Tuning a nanobody against 7,8-dihydroneopterin aldolase

The target is 7,8-dihydroneopterin aldolase from Lactobacillaceae: MKIKLNDMQFHSYIGFYPAEREVGQDITVNLTLTLPDRPLETYLSDDLTQTVNYGDVYDLVTAMATAKNEIKLIETLAAQMIQAIHQQFPNEIEQINVRIKKHNLPINGILDSAEIELVG

The starting nanobody, numbered sequentially along its chain, is: QVQLQESGGGLVQAGGSLRLSCAASGSTISDYIMGWYRQAPGKQRELVAVIARSGTYIADSVKGRFTISRDNAKNTVYLQMDSLRPEDTAVYYCNAISRGTRGEQYWGQGTQVTVSS

Predicted starting complex, target first:
Amino acid sequence: MKIKLNDMQFHSYIGFYPAEREVGQDITVNLTLTLPDRPLETYLSDDLTQTVNYGDVYDLVTAMATAKNEIKLIETLAAQMIQAIHQQFPNEIEQINVRIKKHNLPINGILDSAEIELVG
Amino acid sequence: QVQLQESGGGLVQAGGSLRLSCAASGSTISDYIMGWYRQAPGKQRELVAVIARSGTYIADSVKGRFTISRDNAKNTVYLQMDSLRPEDTAVYYCNAISRGTRGEQYWGQGTQVTVSS
Repeated sequence: MKIKLNDMQFHSYIGFYPAEREVGQDITVNLTLTLPDRPLETYLSDDLTQTVNYGDVYDLVTAMATAKNEIKLIETLAAQMIQAIHQQFPNEIEQINVRIKKHNLPINGILDSAEIELVG
Repeated sequence: QVQLQESGGGLVQAGGSLRLSCAASGSTISDYIMGWYRQAPGKQRELVAVIARSGTYIADSVKGRFTISRDNAKNTVYLQMDSLRPEDTAVYYCNAISRGTRGEQYWGQGTQVTVSS
């Protein structure tokens, strides 16, 4: 079973340059949680304890994305999100796919965004 | 707009314990993602703990020693700090984050924790 949190938008203080980190920027986070396969019957009980609470996941992602801890790379932020979610839900999630889009790019080019994808 | 006031800091011997409190006013803490940060002199601000809707995150540097909790009736978040070490010496800040696209943040003034050897 997969749980997807799509197009979560945050004002993040991440960036390689100090001025970038001071002002902050908008990022978009997409998250896919792959849970162990279970019989369809598992979900017929209407029991919240049989799944991962995506509200708690959203709160963790929010805290990591908006942290003012001078992180430079979106790869590092993605790794921190994966680590925090596994700590919250030990042995409940087989795989976490995190995609982070950065819309404001300090490069001489014309594009909508750069995105990283990290799996863990 | 939520206002946050930390208390419970002070001087403590290594191996000792402190409990920090973060009293909130102007809004209900259940409407926010609550957390604790710390900043030692000359160091970057470090995320210490987060309390989500029904769960918690504790930074690896303090896992097994620190616990975050809340009391909704008292509108207060706590950081229980056990087995304190000199490297835990810092100003500790309470933080509240709105659930929204901007993640607007509110900060307390901080409380000093000093751990002597």

Nothing is measured in a lab; every structure and outcome here is a computed prediction.

The binder's R99, in CDR3, rests against target Y58 and forms a salt bridge with D59. Gain, loss or no change from R99Q? A predicted loss. Glutamine hydrogen-bonds to target D59, but the salt bridge goes, as do two backbone hydrogen bonds from CDR2. The missing charge is the likely cause.

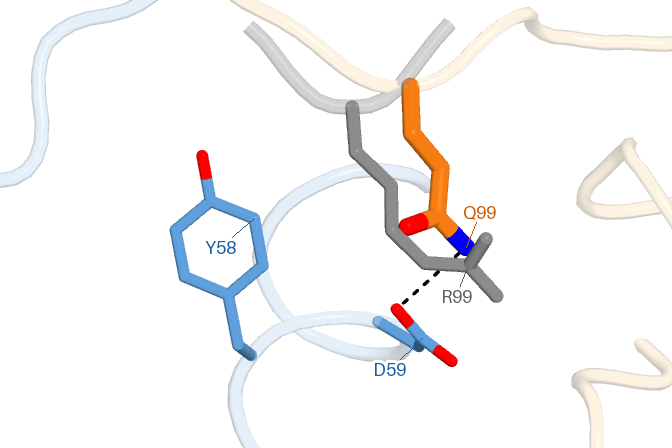
R99Q beside target Y58 and D59, with the old side chain gray, the new one orange and target residues blue. Throughout, dashed lines are the polar contacts of just the one model drawn; the text counts only contacts that most of the models share.

In CDR2, binder Y57 lies against target L60, M64, A84 and Q87, while S98 in CDR3 grazes target T62. Would Y57W with S98D disrupt binding? No, predicted binding improves, and both swaps are kept. Tryptophan meets the same residues, D98 has no lasting contact, and binder Y37 gains a hydrogen bond to the target's K68 backbone. A larger ring may cover this mostly nonpolar patch better, though neither swap is tested alone.

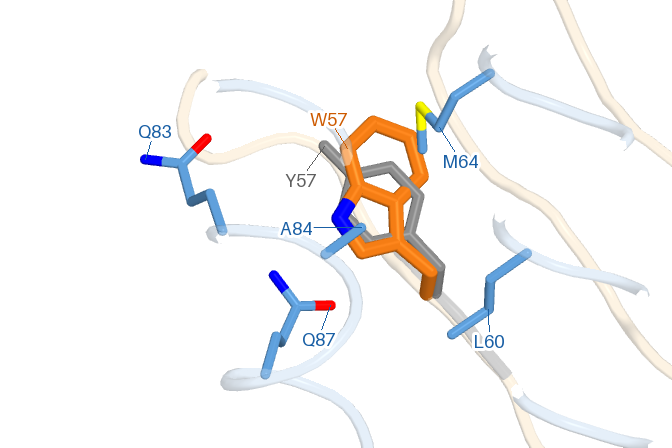
Y57W among target L60, M64, Q83, A84 and Q87.

Binder W57 now covers that patch, and I97 in CDR3 touches target A63. Could W57M with I97V give a tighter hold? No, the modelled hold is looser. Methionine reaches target Q88 but leaves M64, while valine still touches A63. A flexible chain may be a poor substitute for a broad ring, but this candidate cannot separate the swaps.

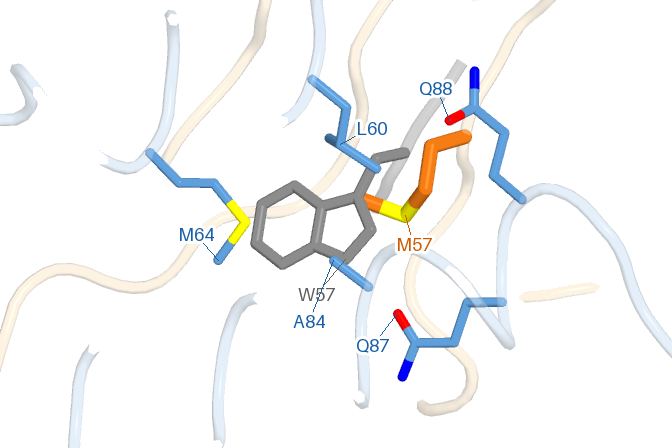
W57M among target L60, M64, A84, Q87 and Q88.

Binder S54, in CDR2, hydrogen-bonds to target D56 through both side chain and backbone. Is binding lower or higher after S54F? Lower, by prediction. Phenylalanine keeps the backbone bond and leans on target N53 and D56, polar neighbours that probably suit a bulky, greasy ring poorly.

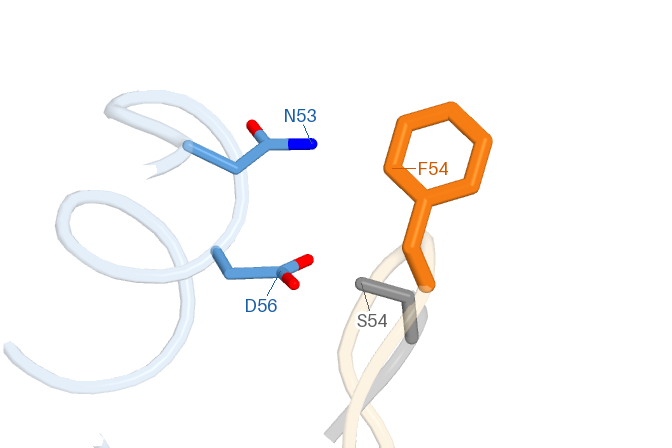
S54F beside target N53 and D56.

The binder's I33, in CDR1, sits against target D59 and T62, and its R99 pairs with the same D59. What does I33V with R99L do to affinity? It lowers predicted affinity. Valine loses target T62, and leucine touches Y58 and D59 without a salt bridge. Either loss could be responsible.

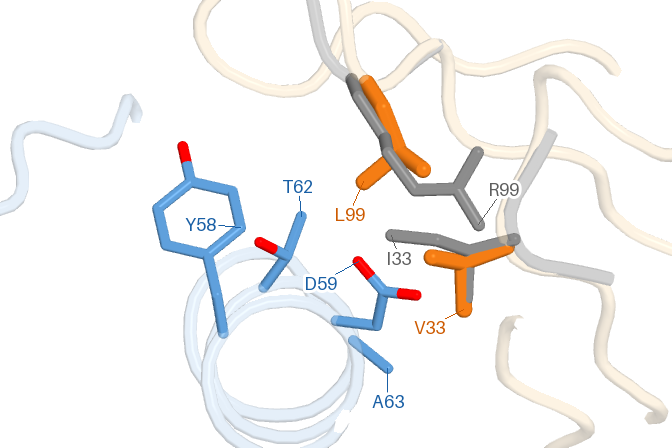
R99L and I33V near target Y58, D59, T62 and A63.

Binder R53, in CDR2, contacts target G55 and, like binder R99, forms a salt bridge with target D59. Gain, loss or no change from R53F with R99Y? A large predicted loss. No reliable bound arrangement emerges, plausibly because target D59 loses both positive partners at once.

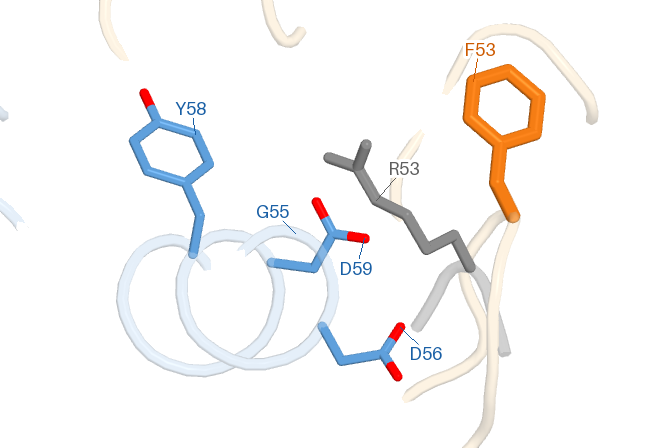
R53F near target G55, D56, Y58 and D59.

Binder R53 also hydrogen-bonds to the backbone of target G55. Would R53Y alone disrupt binding? Yes, binding is predicted to weaken. Tyrosine lies against target G55 and D56, and its backbone bonds to D56 and D59, but these contacts apparently cannot replace the salt bridge.

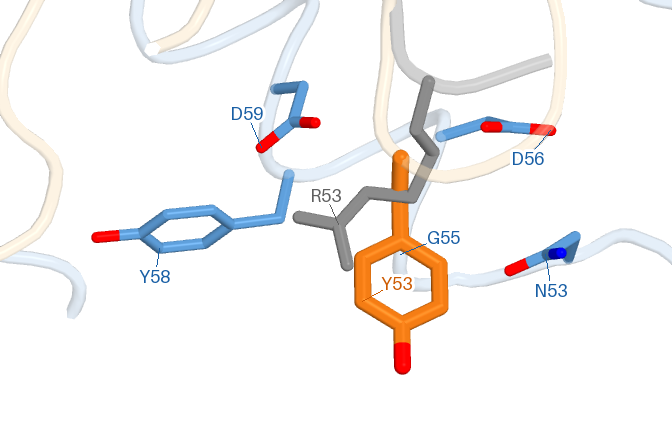
R53Y near target N53, G55, D56, Y58 and D59.

In CDR3, binder I97 touches target A63, and binder R102 brushes target H11. Could I97H with R102S tighten the hold? No, a looser hold is predicted. Histidine shifts to target T62 and T66, hydrogen-bonding to the latter, while serine finds no stable partner. The cost could come from a polar ring at a nonpolar contact or from losing arginine's reach.

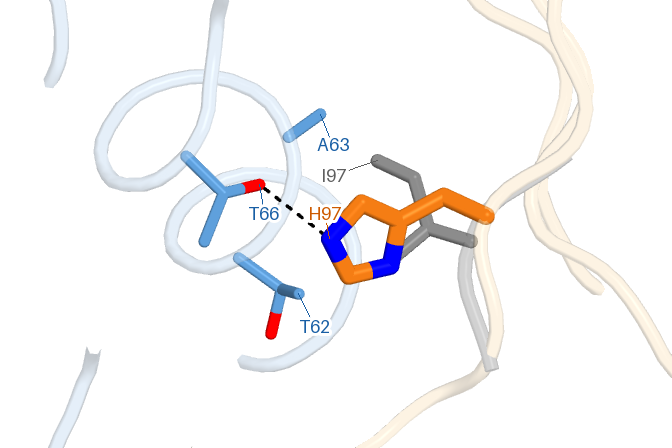
I97H beside target T62, A63 and T66.

Binder R99 still pairs with target D59 in the best design so far. Is binding lower or higher after R99G? Computed binding is lower. Glycine offers only a backbone hydrogen bond to target Y58, again suggesting that this position needs its positive charge.

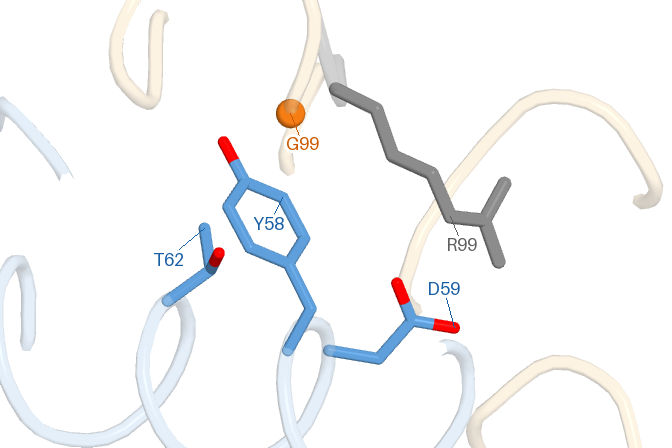
R99G near target Y58, D59 and T62.

Binder I33 rests on D59 and T62 of a target helix. What does I33H do to affinity? It lowers the expected affinity. Histidine hydrogen-bonds to target D59 and adds contact with A63, while binder Y37, L47 and V50 change partners. The added bonds do not explain the loss, though the ring may nudge the binder out of its fit.

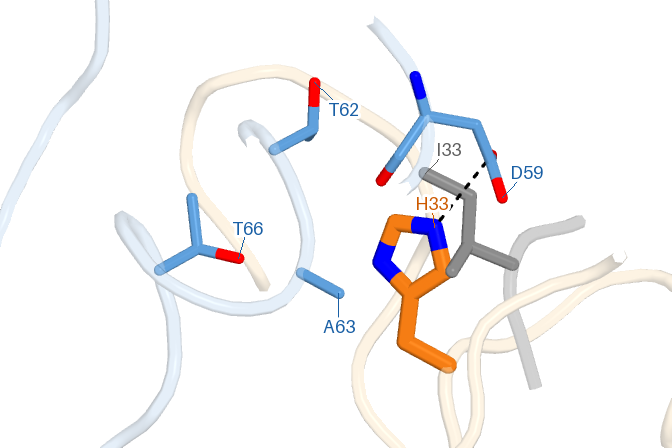
I33H beside target D59, T62, A63 and T66.

Binder A52, in CDR2, presses against target D59. Gain, loss or no change from A52G? A predicted gain, and the swap is carried forward. Glycine hardly reaches D59, but binder R53 now lies against it. Removing the methyl group may let the arginine settle closer to its partner.

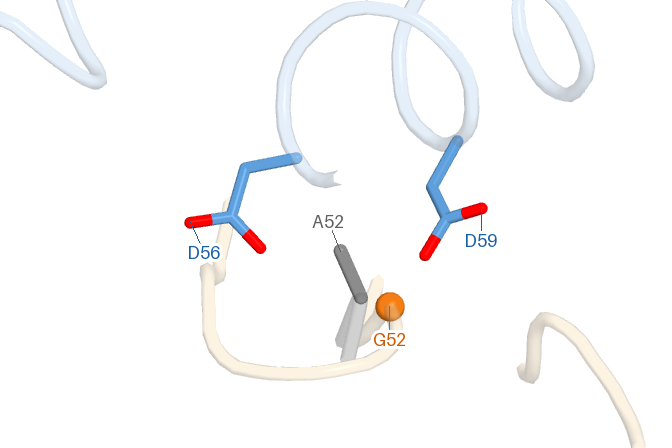
A52G beside target D56 and D59.

Binder I33 touches target D59 and T62, and binder S54 bonds to target D56. Would I33L with S54Y disrupt binding? Yes, severely, in the prediction. Leucine keeps those contacts and adds target A63, but tyrosine loses both bonds to D56, and binder R53 leaves target G55. Bulk at position 54 is a likely culprit, as with S54F, though leucine may contribute.

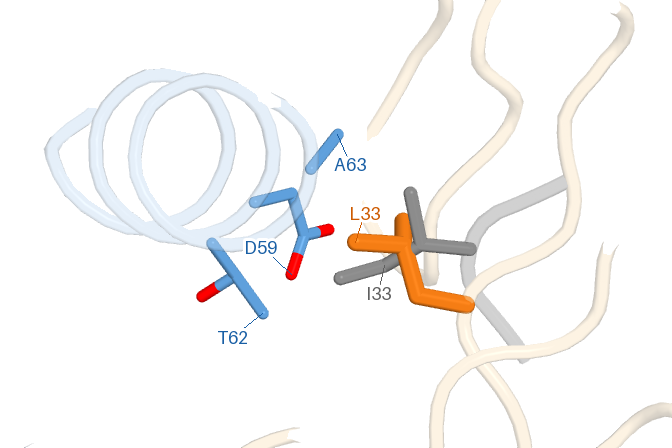
I33L beside target D59, T62 and A63.

Binder I33 and R53 both meet target D59, the arginine through a salt bridge and a backbone hydrogen bond. Could I33N with R53P give a tighter hold? No, the predicted hold is far looser, and the binder cannot be placed with confidence. Proline has neither a charge nor a backbone NH, and asparagine gives up nonpolar surface, so both may hurt.

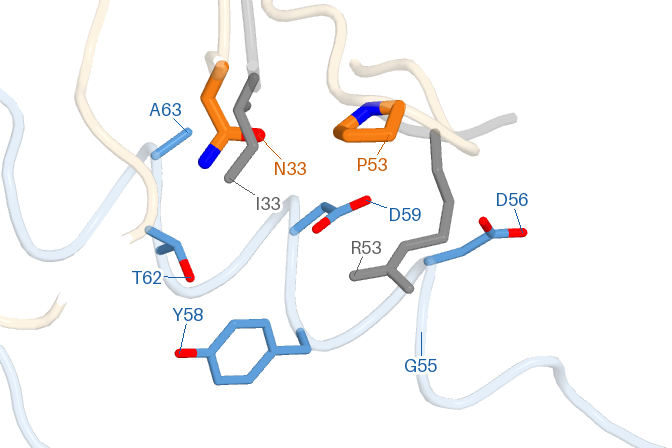
R53P and I33N near target G55, D56, D59 and T62.

The backbone of binder T56, in CDR2, hydrogen-bonds to target Q88, while binder I33 meets target D59 and T62. Is binding lower or higher after I33K with T56H? Far lower, as modelled. There is no trustworthy complex to inspect. Lysine may fit poorly despite the nearby acid, but histidine's share is unknown.

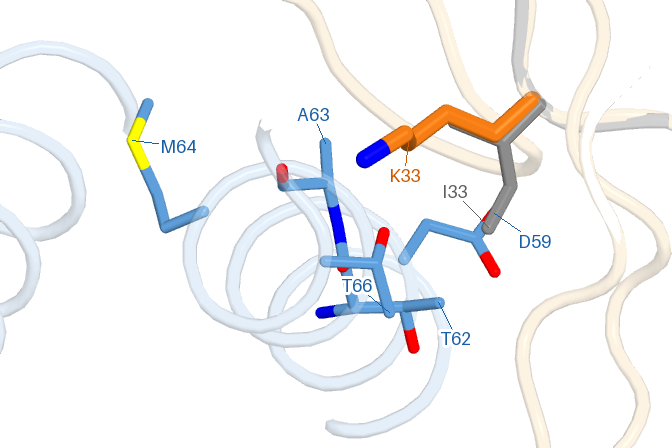
I33K laid onto the earlier design's pose, near target D59, T62, A63, M64 and T66.

Binder S54 makes two hydrogen bonds to target D56. What does S54G do to affinity? Nothing meaningful; predicted affinity holds steady, and serine stays. Glycine retains the backbone bond, so the hydroxyl seems dispensable, and the aromatic swaps here probably suffer from their size.

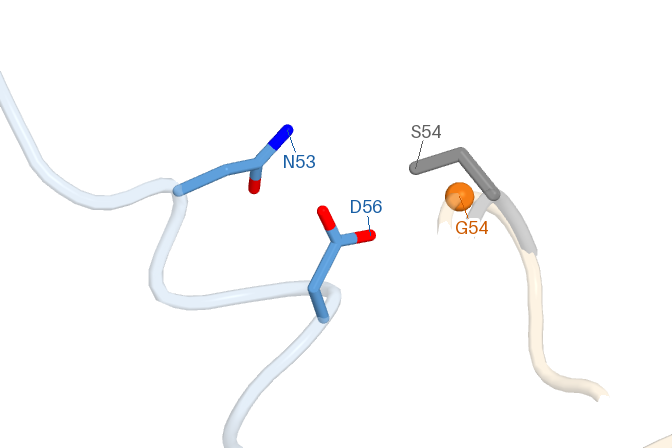
S54G beside target N53 and D56.

Binder I97 contacts target A63. Gain, loss or no change from I97V alone? Essentially no predicted change, and isoleucine stays. Valine only skims target T62 and T66, so the A63 contact appears optional. This points to W57M as the likelier cause of the earlier paired loss.

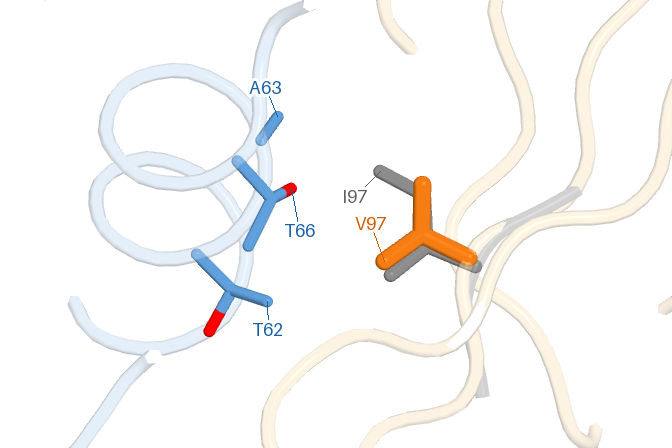
I97V beside target T62, A63 and T66.

The binder's own G55, in CDR2, grazes target D56 and Q88, while its G100, in CDR3, has no consistent contact. Would G55A with G100R disrupt binding? No, predicted binding is enhanced, and both swaps are kept. Alanine nestles against target D56, L60 and Q88, and its backbone bonds to D56. Binder R100 finds no steady partner, though neighbouring R99 gains a backbone bond to target Y58. The methyl group probably fills a gap, but an indirect effect of R100 remains possible.

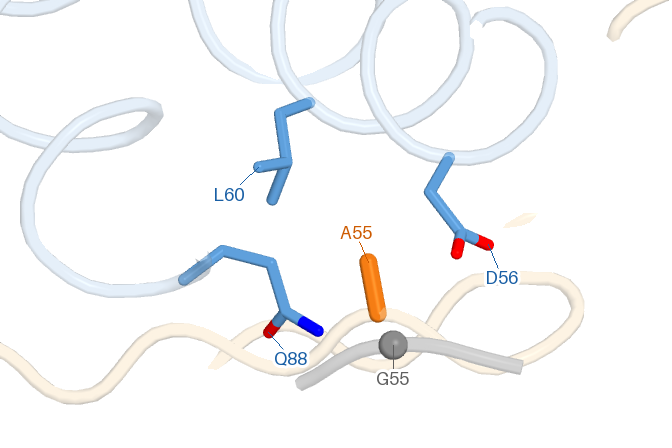
Binder G55A among target D56, L60 and Q88.

Binder I58, in CDR2, hydrogen-bonds through its backbone to target Q87. Could I58L tighten the hold? No, the predicted hold stays similar, and isoleucine remains. Leucine makes the same bond, which presumably depends little on the side chain.

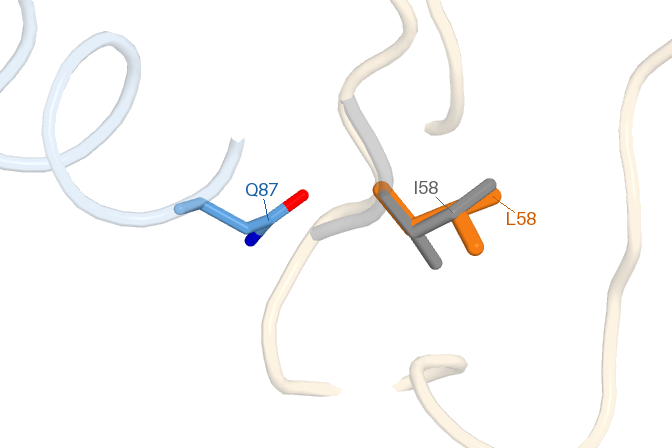
I58L beside target Q87.

The best design overall carries A52G, G55A, Y57W, S98D and G100R, and is predicted to bind far better than the start, with a confidently modelled interface: QVQLQESGGGLVQAGGSLRLSCAASGSTISDYIMGWYRQAPGKQRELVAVIGRSATWIADSVKGRFTISRDNAKNTVYLQMDSLRPEDTAVYYCNAIDRRTRGEQYWGQGTQVTVSS

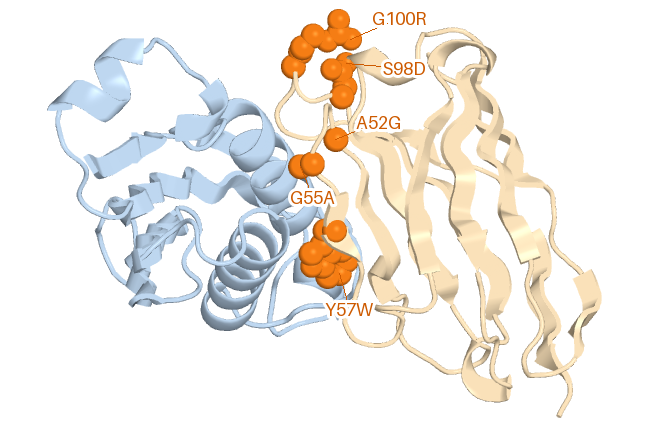
The final complex, with the target pale blue, the binder pale orange and side chains that differ from the start as orange spheres.

The predictions favor a binder that meets target D59 with arginines at both 53 and 99, keeps isoleucine at 33 against target D59 and T62, and lays a broad aromatic ring at 57 over target M64, A84 and Q87. Elsewhere in CDR2 they favor small residues: glycine at 52, serine or glycine at 54, and alanine at 55. The support for binder W57 and A55 comes only from paired swaps, and binder positions 58 and 97 tolerate the conservative changes tried.

They argue against removing the positive charge at binder 53 or 99, putting an aromatic ring at 54, or placing polar side chains at 33, even where new hydrogen bonds appear.